Side-chain choices for an antibody Fv against a bdelloid YCII-related protein

The starting design is an antibody Fv that sits against a helix and nearby loops of a YCII-related domain-containing protein from Bdelloidea. All structures and binding effects here are computed, so experiments could tell a different story.

Target: MWTSSIIRPIVAQSSFCLSRMASTTAIAPKLHILHYDYVENVVEKRKPYREAHLAFINKQVESGNVILGGAAGNPPSEAFLIFRNLSSKQIEEVAQRDPYVVHGIARKYSVKPYMAVVGDDLLKNDLIKI

Starting Fv: VH: QVQLQESGPGLVKPSETLSLTCTVSGFSVKYSIVHWVRQAPGKGLEWLGVIEDPGNSAYNTPFTSRLTISVDTSKNQFSLKLSSVTAADTAVYYCARAHRGSFDHWGQGTLVTVSS VL: EIVLTQSPDFQSVTPKEKVTITCRASQSVDNHLHWYQQKPDQSPKLLIKHASTLHSGIPSRFSGSGSGTDFTLTINSLEAEDAATYYCQQNTYYPTTFGQGTKLEIK

Folding the sequences together gives this model.
Amino acid sequence: MWTSSIIRPIVAQSSFCLSRMASTTAIAPKLHILHYDYVENVVEKRKPYREAHLAFINKQVESGNVILGGAAGNPPSEAFLIFRNLSSKQIEEVAQRDPYVVHGIARKYSVKPYMAVVGDDLLKNDLIKI
Amino acid sequence: QVQLQESGPGLVKPSETLSLTCTVSGFSVKYSIVHWVRQAPGKGLEWLGVIEDPGNSAYNTPFTSRLTISVDTSKNQFSLKLSSVTAADTAVYYCARAHRGSFDHWGQGTLVTVSS
Amino acid sequence: EIVLTQSPDFQSVTPKEKVTITCRASQSVDNHLHWYQQKPDQSPKLLIKHASTLHSGIPSRFSGSGSGTDFTLTINSLEAEDAATYYCQQNTYYPTTFGQGTKLEIK
């Protein structure tokens, strides 16, 4: 760990390191996950808005923005949507227009970069249908 | 049958507004995404924009100040308006349906010529 | 903006031969890269979606491969009707962009 040649090439290649870091920071993350936290009794409360919400999400699917989405829990308490093609800021803007967010069915939401480690074949081969 | 058909005037004077309608059948605009794409004579394809939700559109950068895309769900139609046109806007204009990001159905295209 | 660069711009090819067209993206578009065929005076027609999935009704002589930045469209036994211009398109990032096109002609 004290070979100065190893440390020195990294430091001596600061322009290379900066170029690689700049390239890395210039590349948007491949995926993001949008998380909704639902209100209590969501099954009843969502009824007036569910058709509009599903139409809204289906448009995100047809645009290529959402690749997988669903509710979690029984009864549902959360939702997760896997996004592609959009930045975190853009996904927050999408969420703000979702009928579930507009009408308070989702109490809050968050957006995080999402690293897909497994399941790559399902995403690449169009095996998941909505 | 999924079908899209562009319509509108074939000739538009410089500085005026180009207006086009895309009439669709075999699917509902309520659940669908339709994009506008154009092609100048002898040139490649150029994406113009899309409307995703009521009042929410995305436009290609050169067109953000001149382009309006809208939808009429009762008529199952999309519309495009391009203001302040010049000869550079002469092109065949297409509407195309997106399915998971690819354009799986295209209209036949309509040529719009910008000339005095 | 993602720039898609196709190669070659133009190719004159012999029937029955294998043709390869490449598309290079300025940054990764994962597998959200699609291929279209456009014949003179016609609308574009989807050939390959998501890099490698053959669209319904497209002949099996067409295939696609690649991921990330480097993509290939292959025609394994060229037929006269394949004379057309071919475009790649990405939809990973807005604005959605097209390659400049590759024109194939039959010798």

HC and LC mark the binder's heavy and light chains, numbered sequentially rather than by an antibody scheme. Along the target helix, HC K30 forms a salt bridge with E51, HC Y31 lies against A55, and HC H99, R100 and G101 hydrogen-bond to E62. HC D53 pairs with target R97, while LC D30, N31 and H32 gather around target R84. Each design is compared with its parent, the best sequence up to that point.

Design 1. HC D53G+N56S changes the aspartate paired with target R97 and an asparagine that grazes the same arginine. If both substitutions are made, the Fv is predicted to bind worse. No reliable pose emerges. Losing the salt bridge is a plausible cause, although the two changes are not separated.

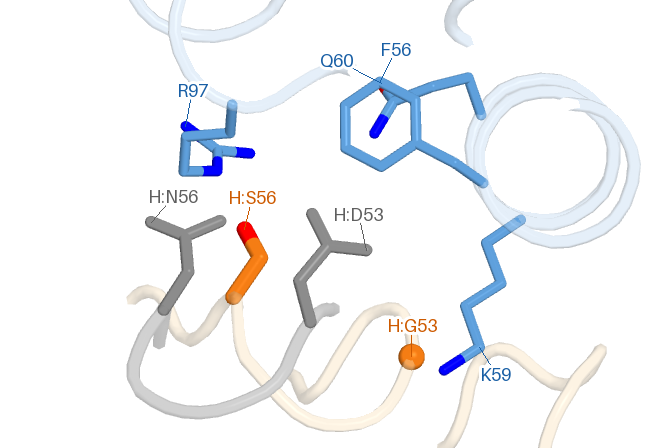
HC D53G+N56S on the parent's pose near target F56 and R97, with old side chains gray, new ones orange and target residues blue. In every panel, a dashed line is a polar contact in that particular model; the text follows the consensus of the predictions, so the two can differ.

Design 2. LC T92L replaces a CDR-L3 threonine that just reaches target N85. Once leucine is in place, the modelled Fv binds more loosely. Its placement is uncertain, but a larger, greasy side chain may be a poor neighbour for this polar loop.

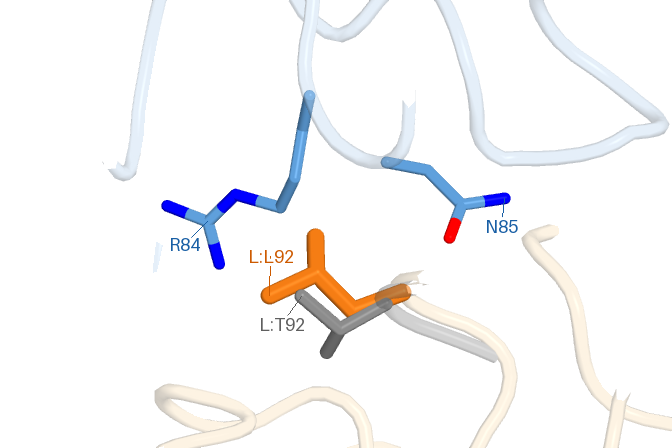
LC T92L on the parent's pose, beside target R84 and N85.

Design 3. LC T53Y enlarges a CDR-L2 residue in marginal contact with target K124. On this prediction, binding would be about the same, so the parent stays. The tyrosine finds no lasting partner. The pose shifts, and HC R100 trades its salt bridge with target D126 for packing against target K129, changes that may cancel out.

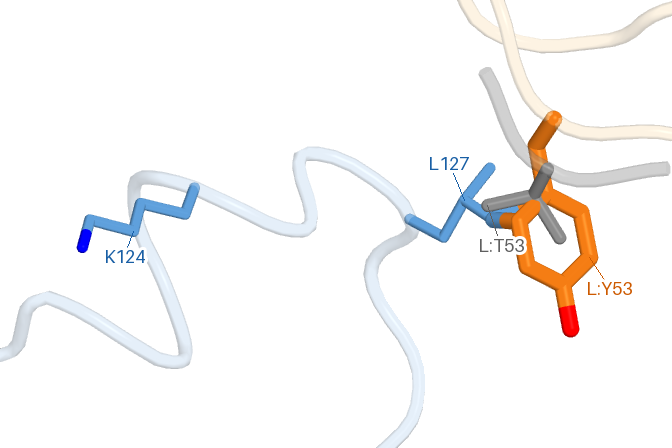
LC T53Y with target K124 and L127.

Design 4. HC A98H alters a CDR-H3 alanine that brushes target E62. Grafting it onto the parent loosens the predicted grip. There is no dependable structure to inspect, but histidine may crowd the loop that holds target E62.

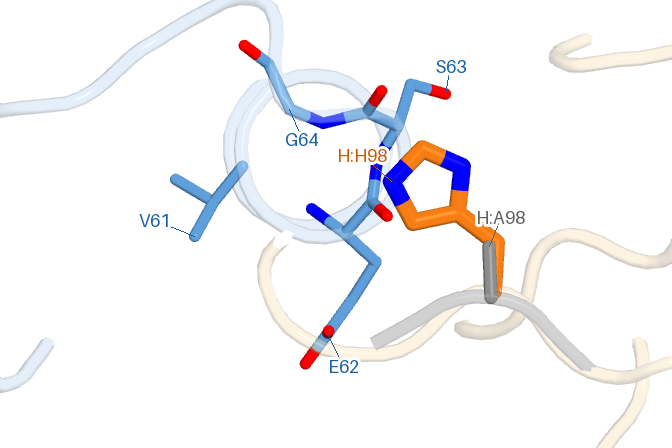
HC A98H on the parent's pose, near target V61 through G64.

Design 5. LC T96W replaces a CDR-L3 threonine that has no consistent target contact. Predicted affinity improves, and this becomes the parent. The tryptophan rests against target S63, the pose shifts, and LC N91 gains a hydrogen bond to the backbone of that serine. The large ring probably fills space that threonine cannot reach.

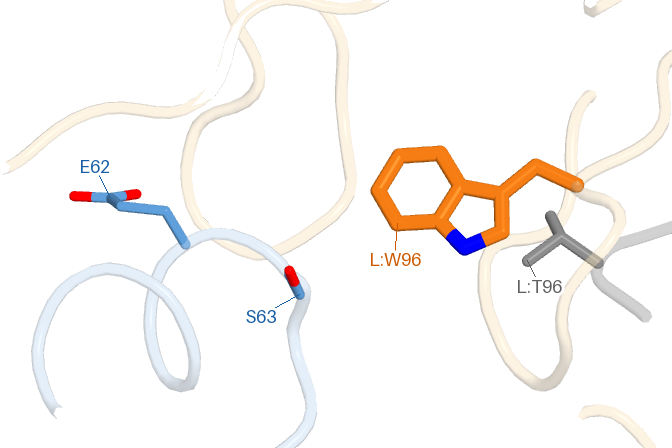
LC T96W with target E62 and S63.

Design 6. HC R100V removes an arginine that lies against target V61 and hydrogen-bonds through its backbone to target E62. With valine, computed binding comes out far weaker than the parent's, and no convincing pose is found. Although those bonds use the main chain, a short, branched side chain could distort the loop that presents them, besides giving up arginine's reach.

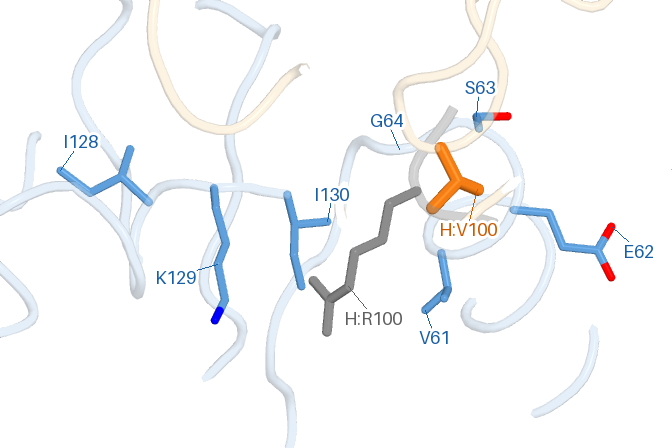
HC R100V with target V61 through G64 and I128 through I130.

Design 7. HC E52D + LC W96L shortens a glutamate that hydrogen-bonds with target K59 and S63, and shrinks the tryptophan resting on that serine. If both are made, the Fv is expected to bind far worse. The new contacts cannot be assigned. Both substitutions may pull support away from target S63, but their shares of the loss are unknown.

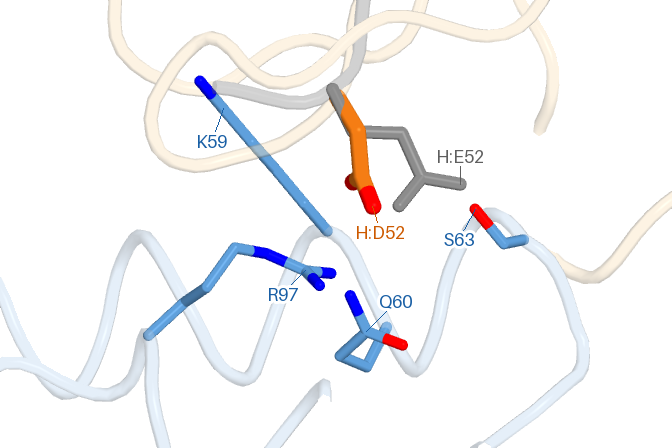
HC E52D on the parent's pose, near target K59, Q60 and S63.

Design 8. HC Y31H + LC K49N changes the tyrosine lying across target L54 and A55, plus a framework lysine with no stable target partner. Once the pair is introduced, the modelled Fv binds much more loosely and has no well-defined pose. The parent's contacts point suspicion at the lost tyrosine, though this design alone cannot settle it.

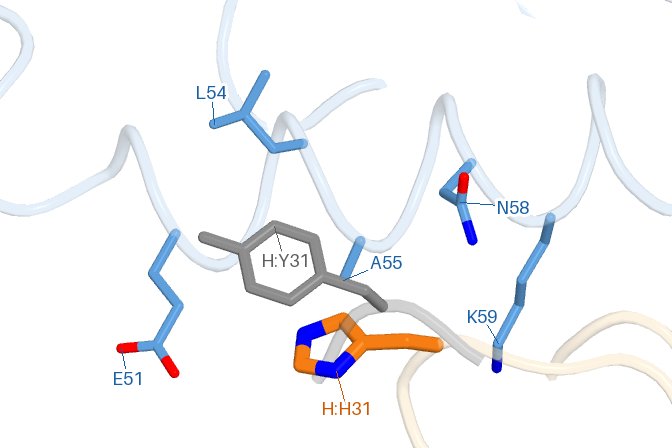
HC Y31H with target E51, L54, A55 and N58.

Design 9. HC Y31D changes only that tyrosine over target L54 and A55. On this prediction, binding would be far weaker. The geometry is unresolved, but aspartate probably covers this hydrophobic patch poorly and brings negative charge near target E51. Together with design 8, this suggests a need for a large, fairly hydrophobic ring.

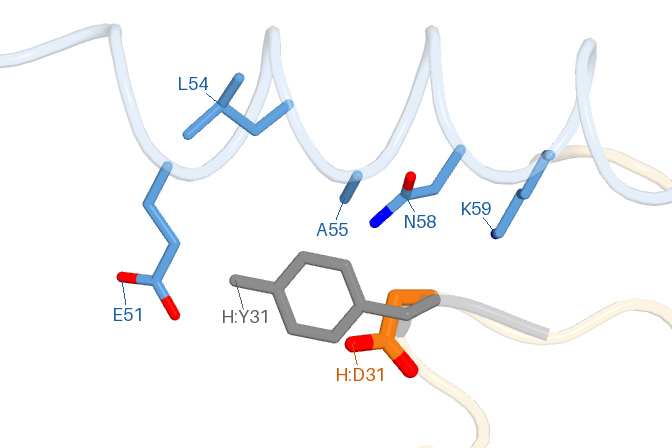
HC Y31D on the parent's pose, near target E51, L54 and A55.

Design 10. LC K49Y replaces the framework lysine, which has no regular contact with the target. Adding it to the parent leaves the predicted grip essentially unchanged, and it is not carried forward. The tyrosine only skims target D126, probably too lightly to matter.

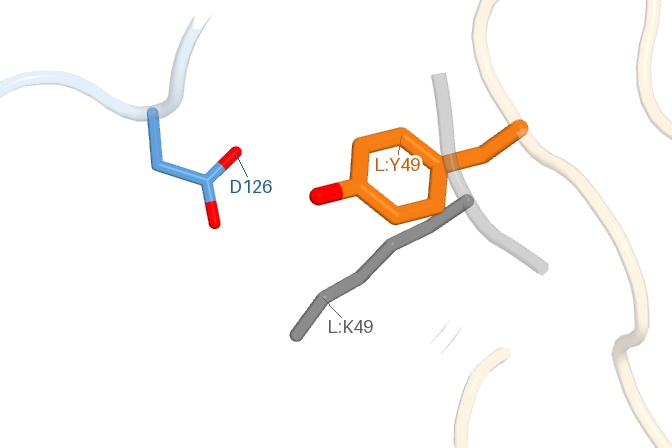
LC K49Y with target D126.

Design 11. LC H32N+S52G changes a histidine that leans on target R84 and hydrogen-bonds to target N85, along with a CDR-L2 serine lacking any steady contact. Computed affinity improves greatly, and both substitutions join LC T96W in the parent. LC N32 keeps the bond to target N85, LC G52 stays unengaged, and LC D30 loses its packing against target K30. These contacts do not explain the gain. Asparagine may fit more easily, or glycine may relax its loop, but neither is tested alone.

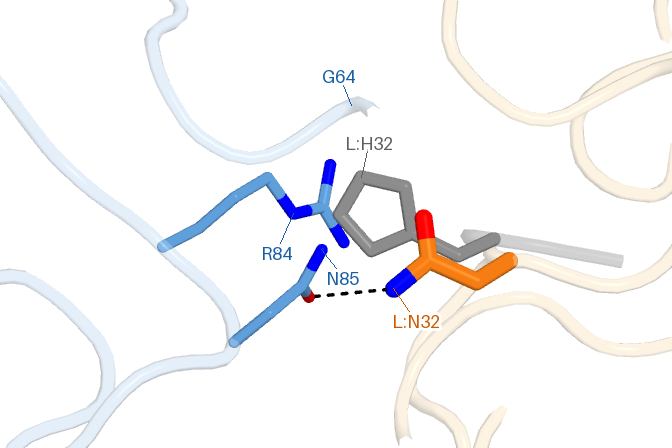
LC H32N with target G64, R84 and N85.

Design 12. LC D30N neutralizes an aspartate that now forms a salt bridge with target K30. With it, predicted binding comes out weaker than the parent's. The asparagine makes only glancing contact with target K30 and R84. Since size hardly changes, the negative charge is probably what suits this basic patch.

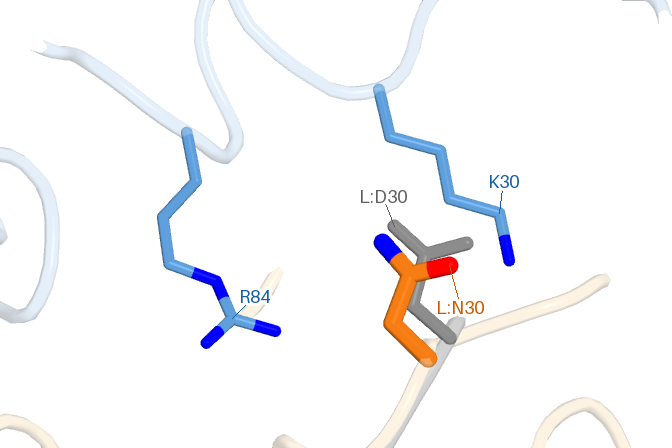
LC D30N with target K30 and R84.

Design 13. HC S32F + LC T92N changes residues at the fringes of target K59 and N85, respectively. If both are made, the Fv is expected to bind about equally well, so neither is kept. The phenylalanine settles against target E62, while the asparagine still only brushes target N85. Either the added packing is worth little or the two effects offset each other.

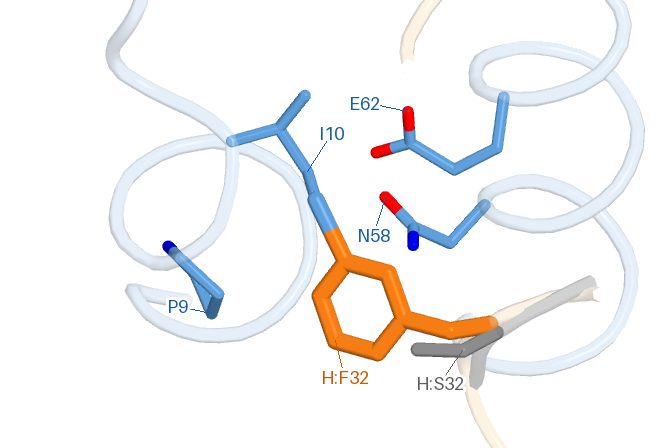
HC S32F near target N58 and E62, with the parent laid onto the new pose.

Design 14. HC N56F replaces a CDR-H2 asparagine that now lies against target R97. With phenylalanine in place, the modelled Fv binds more tightly, and the substitution is kept. The ring also sits on target R97, and HC D53 gains packing there. HC R100 adds a hydrogen bond to the backbone of target I130, while HC I33 loses its packing against target S63. An aromatic face plausibly suits arginine's flat, charged group better than a small amide does.

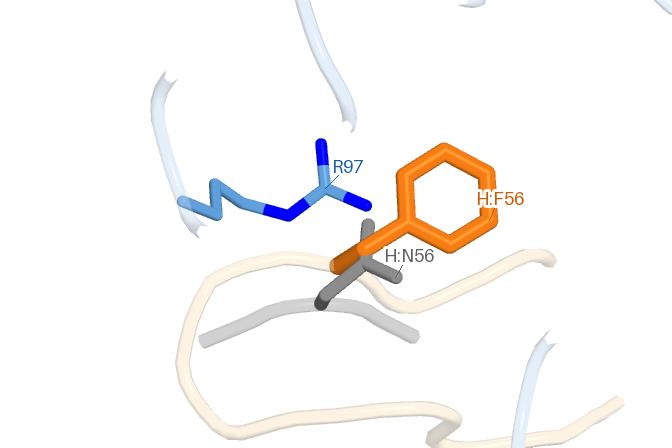
HC N56F with target R97.

The best design overall is design 14, carrying HC N56F and LC H32N+S52G+T96W. It is predicted to bind far better than the start, with a confidently modelled interface.

Final Fv: VH: QVQLQESGPGLVKPSETLSLTCTVSGFSVKYSIVHWVRQAPGKGLEWLGVIEDPGFSAYNTPFTSRLTISVDTSKNQFSLKLSSVTAADTAVYYCARAHRGSFDHWGQGTLVTVSS VL: EIVLTQSPDFQSVTPKEKVTITCRASQSVDNNLHWYQQKPDQSPKLLIKHAGTLHSGIPSRFSGSGSGTDFTLTINSLEAEDAATYYCQQNTYYPWTFGQGTKLEIK

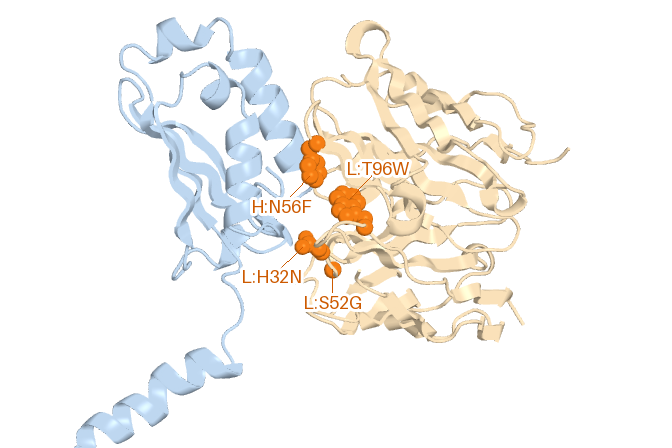
The whole final complex, with the target pale blue, the binder pale orange and side chains that differ from the start as orange spheres.

Along the target helix, the predictions favor tyrosine at HC 31 over target L54 and A55, and arginine at HC 100 in the loop holding target E62. Around target S63 they favor tryptophan at LC 96, with glutamate retained at HC 52. The target's basic residues appear to want aspartates, at LC 30 for K30 and probably HC 53 for R97, with an aromatic ring at HC 56 beside the latter. Near target R84 and N85, asparagine at LC 32 is favored, though only tested together with glycine at LC 52.

The same predictions argue against shrinking HC Y31 or R100, trimming HC E52 and LC W96 together, removing those negative charges, or putting histidine at HC 98 or leucine at LC 92. Tyrosines at the peripheral LC 49 and 53 bring no predicted benefit.